# Mutating a minibinder against an Acetobacteraceae DUF1949 protein

A phenylalanine on a β-strand, flanked by a helix and loops, was the landmark of this site on a DUF1949 domain-containing protein from Acetobacteraceae. All structures and binding outcomes here were computed rather than measured.

Target sequence: GGLVRAYGGTAAECLRTAPSRPLVPMCGLTFHCGFSEHALMRARLLAMDATIEAETFGADGVDLRITLPQAREEEARARITDITRGQAVIRVVEDPDPETH

Starting 80-residue binder: SSEELERFIEIVKEALQSALRSLSEDGPPAGVRYEDGKFYIEVSESNEEIIERYVEAAQKELEEEIDPELKIEFEILVVD

Structure prediction before any mutation:
């Protein structure tokens, strides 16, 4: 008796499926660091899977723009602050493109 | 220690490669090598001063954070 459960419904579903890709909210940060800090900064940010989008070398240091998942923003801010001993002014890129919509 | 020195060398080499790529815009990054305690860095004349300042800062970090007795040398070669 009750051992067999008939099908709860049909298997037919819509045909509107398109290939989907995961969407990961991203954030962008910009800041300046001195030449003495640049090599370590680079190594630490790449180790946490941040992407370095731009490096602009000036007379006294390097301006960086990076992107990373928004969930890791606070960790990145902490590392940048530690490496620059609180000197970096970190700005959020106002309109980072989401990876895919 | 030898492991700390090797890590420092690799970090500096990678940063210099990135700097040269950024300053050269379209050029291949073929201007940094390390051999027998010495970095060799090929730069254009217009970028020589920026790379000199970078190298000076890296050498100071080595002396202050790793080993003031250890000598790592940098040679900058201007190419056109």
């Amino acid at each position: 008796g009750g051992l067999v459960r008939a099908y709860g419904g049909t298997a037919a579903e819509c045909l509107r499926t398109a290939p989907s890709r995961p969407l990961v909210p991203m954030c962008g940060l910009t800041f300046h660091c001195g030449f003495s800090e640049h090599a370590l900064m680079r190594a630490r940010l790449l180790a946490m899977d941040a992407t370095i989008e731009a490096e602009t070398f000036g007379a006294d240091g390097v301006d960086l723009r990076i992107t990373l998942p928004q969930a890791r923003e606070e960790e990145a801010r902490a590392r940048i602050t530690d490496i620059t001993r609180g000197q970096a002014v970190i700005r959020v890129v106002e309109d980072p493109d989401p990876e895919t919509h | 220690s030898s492991e700390e020195l090797e890590r420092f060398i690799e970090i500096v080499k990678e940063a210099l490669q990135s700097a040269l790529r950024s300053l050269s815009e379209d050029g291949p990054p073929a201007g940094v090598r390390y051999e027998d305690g010495k970095f060799y860095i090929e730069v254009s004349e217009s970028n020589e001063e920026i790379i000199e300042r970078y190298v000076e800062a890296a050498q100071k970090e080595l002396e202050e954070e790793i080993d003031p007795e250890l000598k790592i040398e940098f040679e900058i070669l201007v190419v056109d």

That landmark was target Phe57. Binder helix 1 lay against it and against Ala39, Arg42 and Ala43 of the target helix. Helix 2 covered target loop residues Phe35 and Ser36, and its Tyr54 packed against target Phe35, His38 and Phe57. Each round mutated the best design so far, called the parent.

## Round 1

The predicted effect of p.Ser18Ala + p.Ala58Leu on binding was strongly favorable. In helix 1, Ala18 gave up serine's hydrogen bonds to target Arg42 and Glu55 but still packed against Arg42. In helix 2, Leu58 just reached target Ala39, where alanine had made no steady contact. A more hydrophobic face may have helped, though neither mutation was isolated. This became the parent.

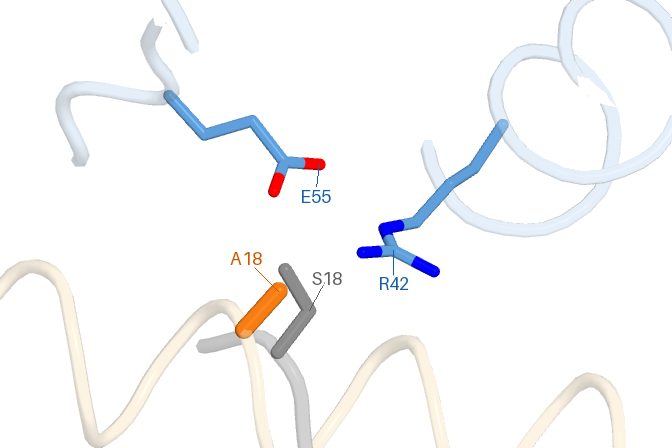
The p.Ser18Ala site with target Arg42 and Glu55, showing the old side chain in gray, the new in orange and target residues in blue. Each close-up shows one of several predicted models, with close polar atoms joined by dashes; the description keeps to bonds found in a majority of the models.

## Round 2

In silico, the predicted affinity of p.Ala19Leu was on par with the parent's. Either side chain rested on target Phe57 from helix 1, while binder Leu23 lost its contact with that ring, perhaps offsetting any gain. The parent stayed.

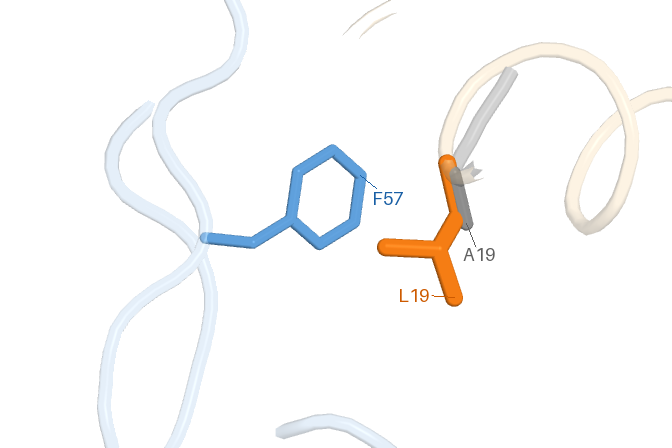
The p.Ala19Leu site with target Phe57, the old binder overlaid on the new pose.

## Round 3

For p.Glu14Lys + p.Ser22Gln, predicted affinity was lower than the parent's. Reversing the charge at binder position 14 removed a salt bridge to target Arg42. Further along helix 1, Gln22 kept the hydrogen bond to target Glu55's backbone but lost the one to Phe57's. Either loss could have mattered.

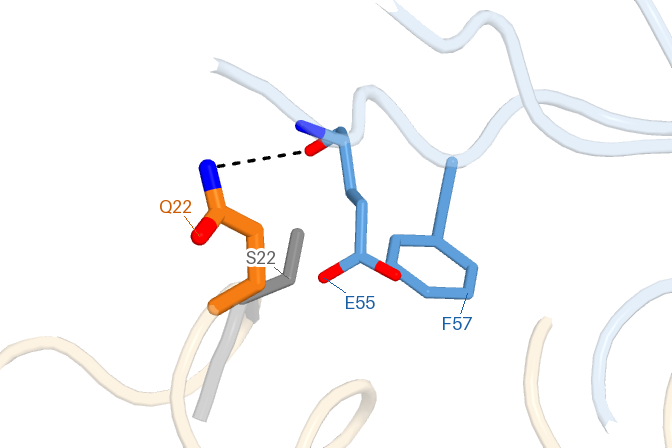
The p.Ser22Gln site with target Glu55 and Phe57, the old binder overlaid on the new pose.

## Round 4

With p.Ala19Leu + p.Leu58His, the modelled hold on the target loosened. Leu19 again met target Phe57 and had been neutral alone, which pointed to His58. It packed against target Ser36 and Ala39 and hydrogen-bonded to the Phe35 and Ala39 backbones, but those bonds may not have repaid the cost of taking a polar ring out of water.

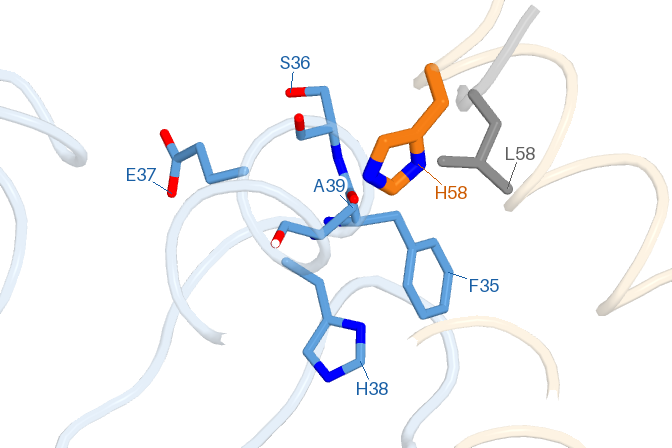
The p.Leu58His site with target Phe35 through Ala39.

## Round 5

In simulations, p.Ala15Gln + p.Ala19Leu + p.Ile50Ala + p.Arg53His was predicted to bind far less favorably than the parent. No reliable pose emerged, so the new contacts were unknown. Glutamine may have crowded target Ala39, where Ala15 had sat, and histidine may have lacked Arg53's reach to target Phe35 and the Ala59 backbone.

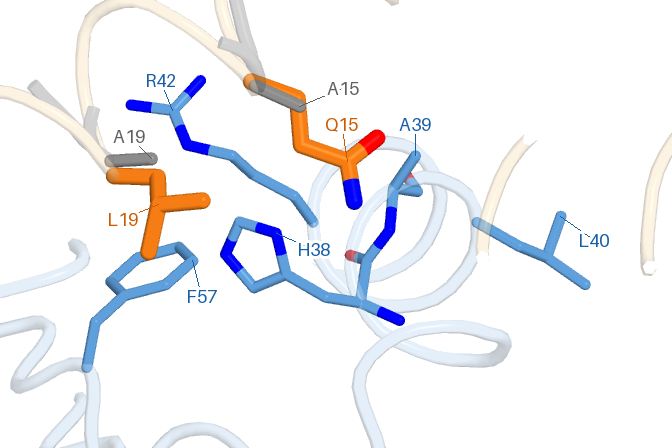
The p.Ala15Gln + p.Ala19Leu sites laid onto the parent's pose, with target His38, Ala39, Arg42 and Phe57.

## Round 6

The computed verdict on p.Ala18His + p.Ala19Val + p.Ser22Tyr + p.Ile50Trp was strongly unfavorable. His18 hydrogen-bonded to target Arg42 and Glu55, while Val19, Tyr22 and Trp50 all leaned on target Phe57. However, position 22 lost its bond to the Phe57 backbone, binder Leu23 left that ring, and binder Arg53 left target Phe35. The added bulk may have displaced useful contacts.

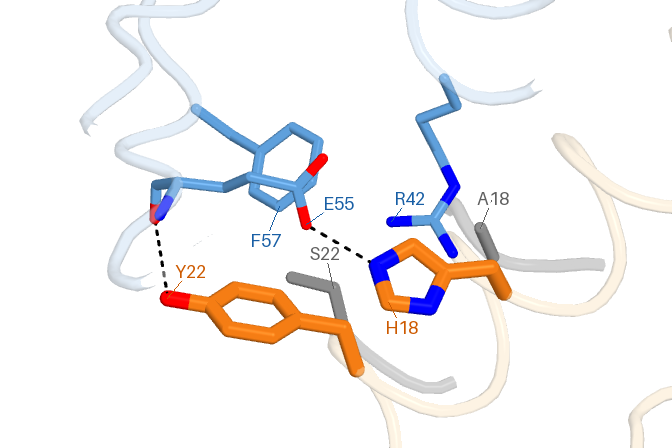
The p.Ser22Tyr + p.Ala18His sites with target Arg42, Glu55 and Phe57, the old binder overlaid on the new pose.

## Round 7

The modelled effect of p.Ala15Gly + p.Ala57Gly on binding was favorable. Binder position 15 went from packing against target Ala39 to grazing His38 and Phe57, and binder position 57 eased off target Phe35 and Ser36. Binder Glu61 gained a hydrogen bond to the target Leu40 backbone. Glycine usually destabilizes helices, but removing these methyl groups may have let the binder settle closer. Both were carried forward.

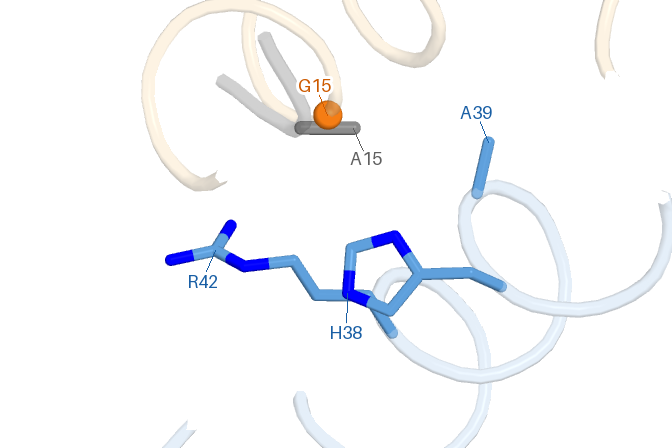
The p.Ala15Gly site with target His38, Ala39 and Arg42.

## Round 8

The computed affinity of p.Gly27Arg declined relative to the parent. This binder loop position had no lasting target contact in either form, yet the pose moved, and binder Ser22 and Glu61 lost their respective bonds to the target Phe57 and Leu40 backbones. The loop may have needed glycine's conformational freedom.

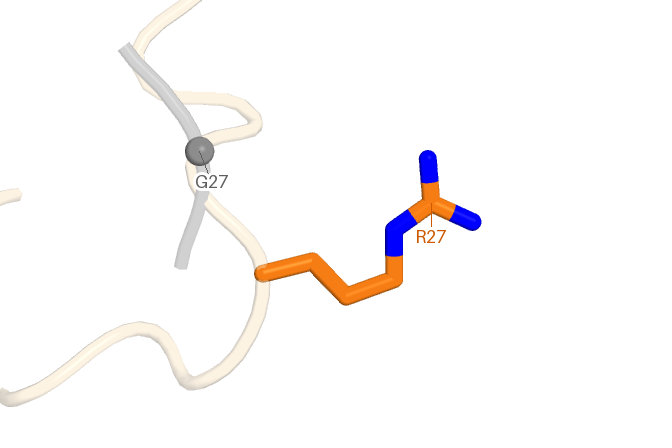
The p.Gly27Arg site, the old binder overlaid on the new pose, with no target residue near enough to draw.

## Round 9

Variant p.Glu61Met had higher predicted affinity than the parent. In helix 2, glutamate had lain against target Ser36 and Glu37 and bonded to the Leu40 backbone. Methionine instead packed against target Ala39 and Leu40. A flexible nonpolar chain plausibly suited that patch better than an acid beside another acid. This became the parent.

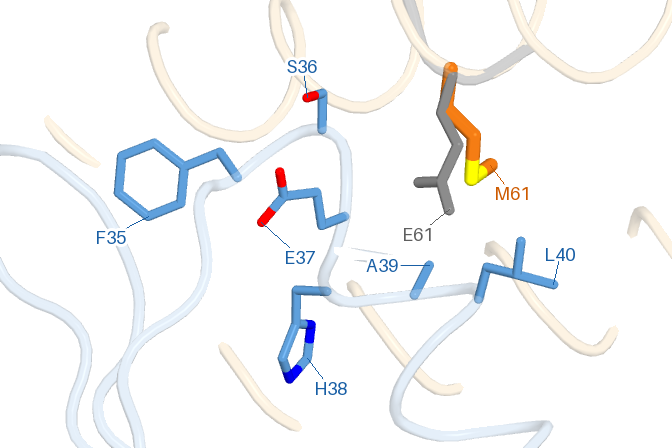
The p.Glu61Met site with target Phe35 through Leu40.

## Round 10

With p.Ala19Glu + p.Met61Leu, the predicted grip weakened sharply. The binder could not be placed with confidence. Ala19 had faced target Phe57, probably a poor neighbor for a carboxylate, but leucine might also have failed to replace Met61 against target Ala39 and Leu40.

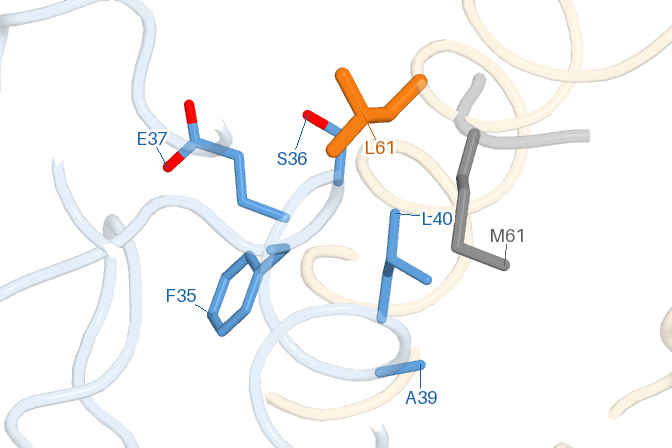
The p.Met61Leu site laid onto the parent's pose, with target Ser36, Ala39 and Leu40.

## Round 11

In the simulated complex, p.Met61Val was predicted to bind less favorably than the parent. Valine touched target Ser36 instead of Ala39 and Leu40. Being hydrophobic was apparently not enough without methionine's length.

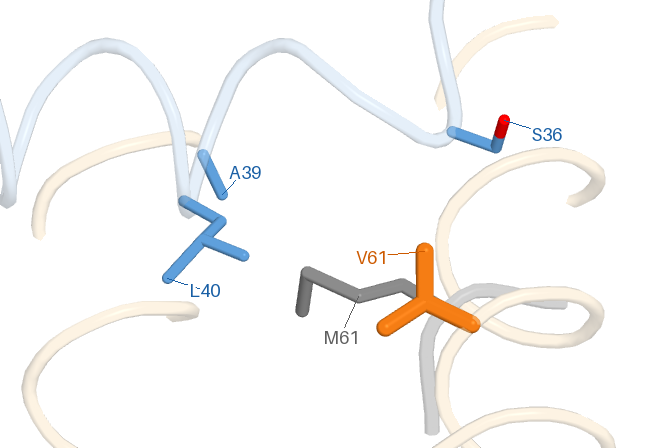
The p.Met61Val site with target Ser36, Ala39 and Leu40.

## Round 12

For p.Glu14Asp, the computed call on binding was neutral. In this parent, Glu14 only brushed target Arg42, and aspartate did likewise with the same charge, so shortening it probably cost little. Glutamate was retained.

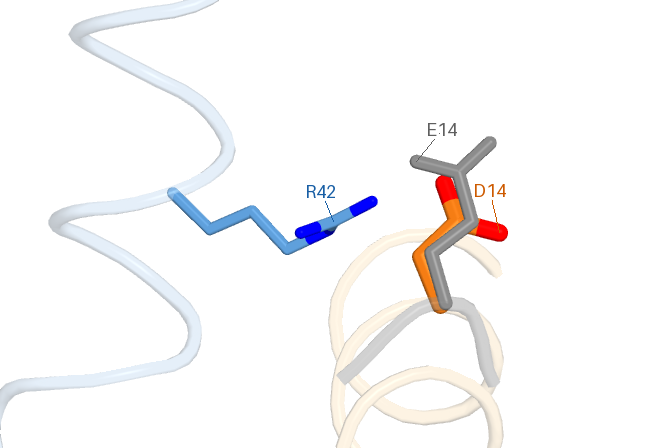
The p.Glu14Asp site with target Arg42.

## Round 13

The predicted effect of p.Leu58Asn was severely detrimental. Leucine had only skimmed target Phe35 and Ala39, whereas asparagine hydrogen-bonded to the backbones of Phe35, His38 and Ala39. The binder shifted: its Ile11 moved from target Ala39 to Arg42 and Leu46, and its Ala18 lost Arg42. As with histidine, new polar bonds here seemed a poor trade for leucine's nonpolar bulk.

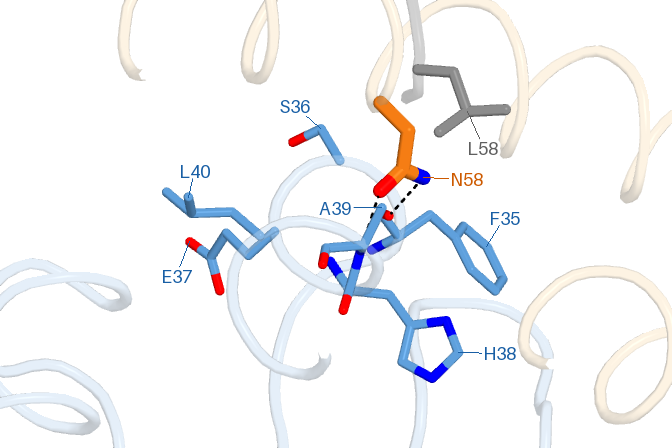
The p.Leu58Asn site with target Phe35 through Leu40.

## Round 14

In silico, the expected affinity of p.Gly15Ile + p.Ala18Ile + p.Ala19Thr + p.Tyr54Met fell far below the parent's. Ile15 pressed against target His38, Ala39 and Arg42, Ile18 left Arg42 to join Thr19 on target Phe57, and binder Ile11 lost target Ala39 and Ala43. Met54 kept target Phe35 but lost tyrosine's packing with His38 and Phe57 and its His38 hydrogen bond. Crowding along helix 1 and the missing ring were both plausible causes.

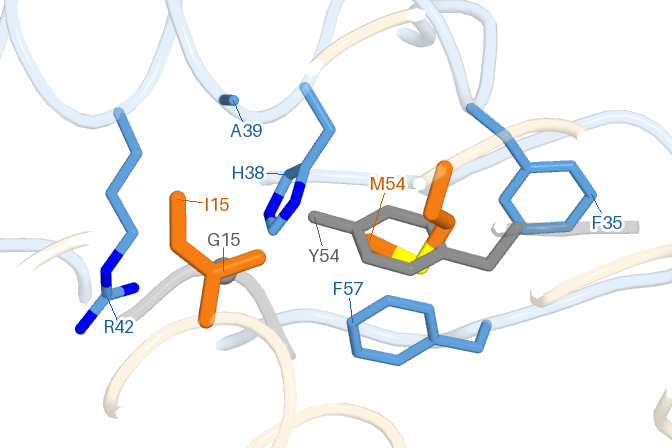
The p.Tyr54Met + p.Gly15Ile sites with target Phe35, His38, Ala39, Arg42 and Phe57.

## Round 15

Variant p.Pro28Ile + p.Glu64Arg had predicted affinity similar to the parent's. Binder loop position 28 stayed clear of the target, while Arg64 in helix 2 brought a like charge near target Arg85. Binder Glu65 gained target Leu40 as Lys60 and Met61 lost target Ser36 and Ala39, respectively, perhaps an even trade. Neither mutation was kept.

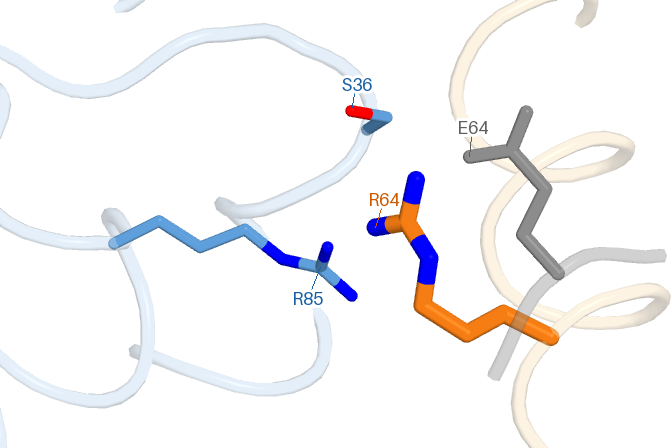
The p.Glu64Arg site with target Ser36 and Arg85.

## Round 16

With p.Ile11Thr + p.Ile50Leu + p.Tyr54Phe + p.Glu64Arg, the modelled hold loosened drastically. Without a trustworthy pose, only the old contacts offered clues. Phe54 lacked the hydroxyl for bonding to target His38, and Thr11 offered less nonpolar surface to target Ala39 and Ala43. No single mutation could be blamed.

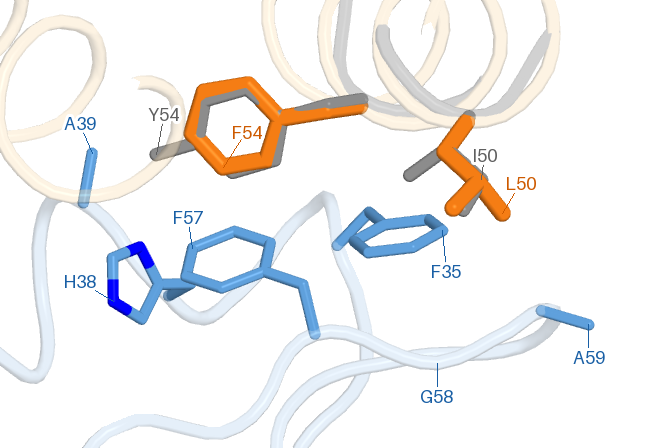
The p.Tyr54Phe + p.Ile50Leu sites laid onto the parent's pose, with target Phe35, His38, Phe57 and Gly58.

## Round 17

In simulations, p.Met61Gln was predicted to bind much less favorably than the parent. Glutamine settled on target Ser36 instead of Ala39 and Leu40, and binder Lys60 lost its own Ser36 contact. Since glutamine is about as long as methionine, the position seemed to need nonpolar character as well as reach.

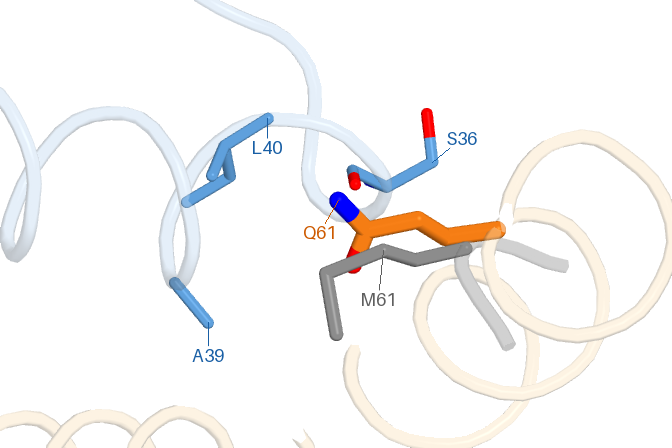
The p.Met61Gln site with target Ser36, Ala39 and Leu40.

## Round 18

The binding prediction for p.Ala19Glu + p.Glu65Met came out strongly unfavorable. No dependable complex was found. Methionine could not keep binder Glu65's salt bridge to target Arg85. A repeat failure with Glu19 also cast suspicion on an acid beside target Phe57, though that mutation was never tested alone.

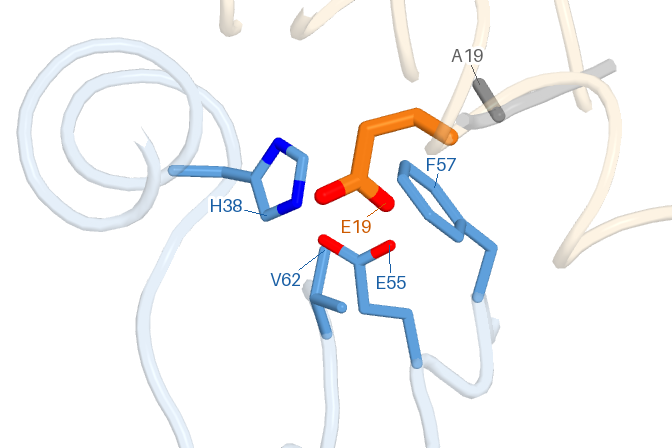
The p.Ala19Glu site laid onto the parent's pose, with target His38, Glu55, Phe57 and Val62.

## Round 19

The computed effect of p.Lys13Arg + p.Ala19Leu + p.Lys60Glu + p.Glu64Arg on binding was favorable. Arg13 stayed off the interface, while Leu19 and Glu60 kept their predecessors' contacts with target Phe57 and Ser36, respectively. Arg64 gained a hydrogen bond to the Ser36 backbone despite nearby target Arg85. Binder Ile11 picked up target Leu40, but Ser22 lost its bond to target Glu55, and Met61 lost target Ala39. These mixed changes did not single out a cause. All four mutations were kept.

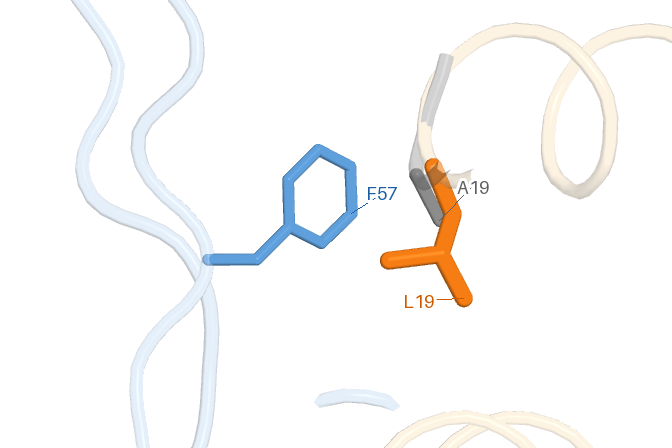
The p.Ala19Leu site with target Phe57.

## The best design and what the predictions favored

Round 19 gave the best design, predicted to bind far better than the start and modelled with a confident interface. It combined the mutations of rounds 1, 7, 9 and 19.

Final sequence: SSEELERFIEIVREGLQALLRSLSEDGPPAGVRYEDGKFYIEVSESNEEIIERYVEGLQEMLEREIDPELKIEFEILVVD

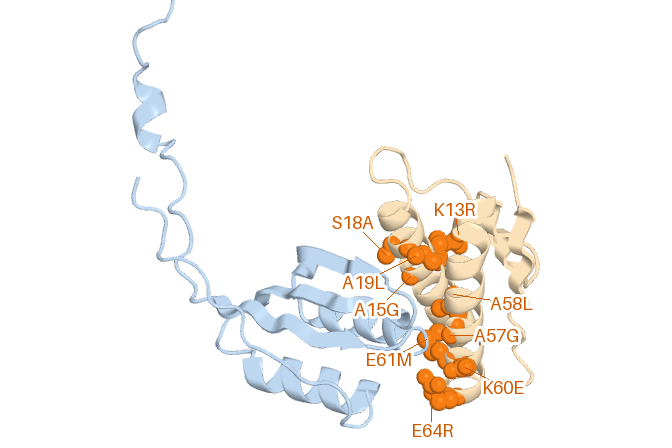
The final complex, with the target pale blue, the binder pale orange and side chains that differ from the start as orange spheres.

On binder helix 1, the predictions favored a low, mostly nonpolar face: Ile11 against target Ala39, Leu40 and Ala43, small residues at 15 and 18, and alanine or leucine at 19 with Ser22 against target Phe57. An acid at binder position 14 complemented target Arg42.

On helix 2, they favored keeping Tyr54 among target Phe35, His38 and Phe57, and Arg53 against target Phe35 and the Ala59 backbone, although both were only mutated alongside other positions. Binder Gly57 and Arg64 likewise succeeded only in combinations. The cleanest evidence supported leucine at 58 and a long, nonpolar methionine at 61 reaching target Leu40.

The predictions argued against polar residues at binder position 58, even when they added hydrogen bonds, short or polar ones at 61, and arginine in place of loop Gly27. More tentatively, they disfavored lysine at 14, glutamate at 19 and bulk at 15, 18 or 22.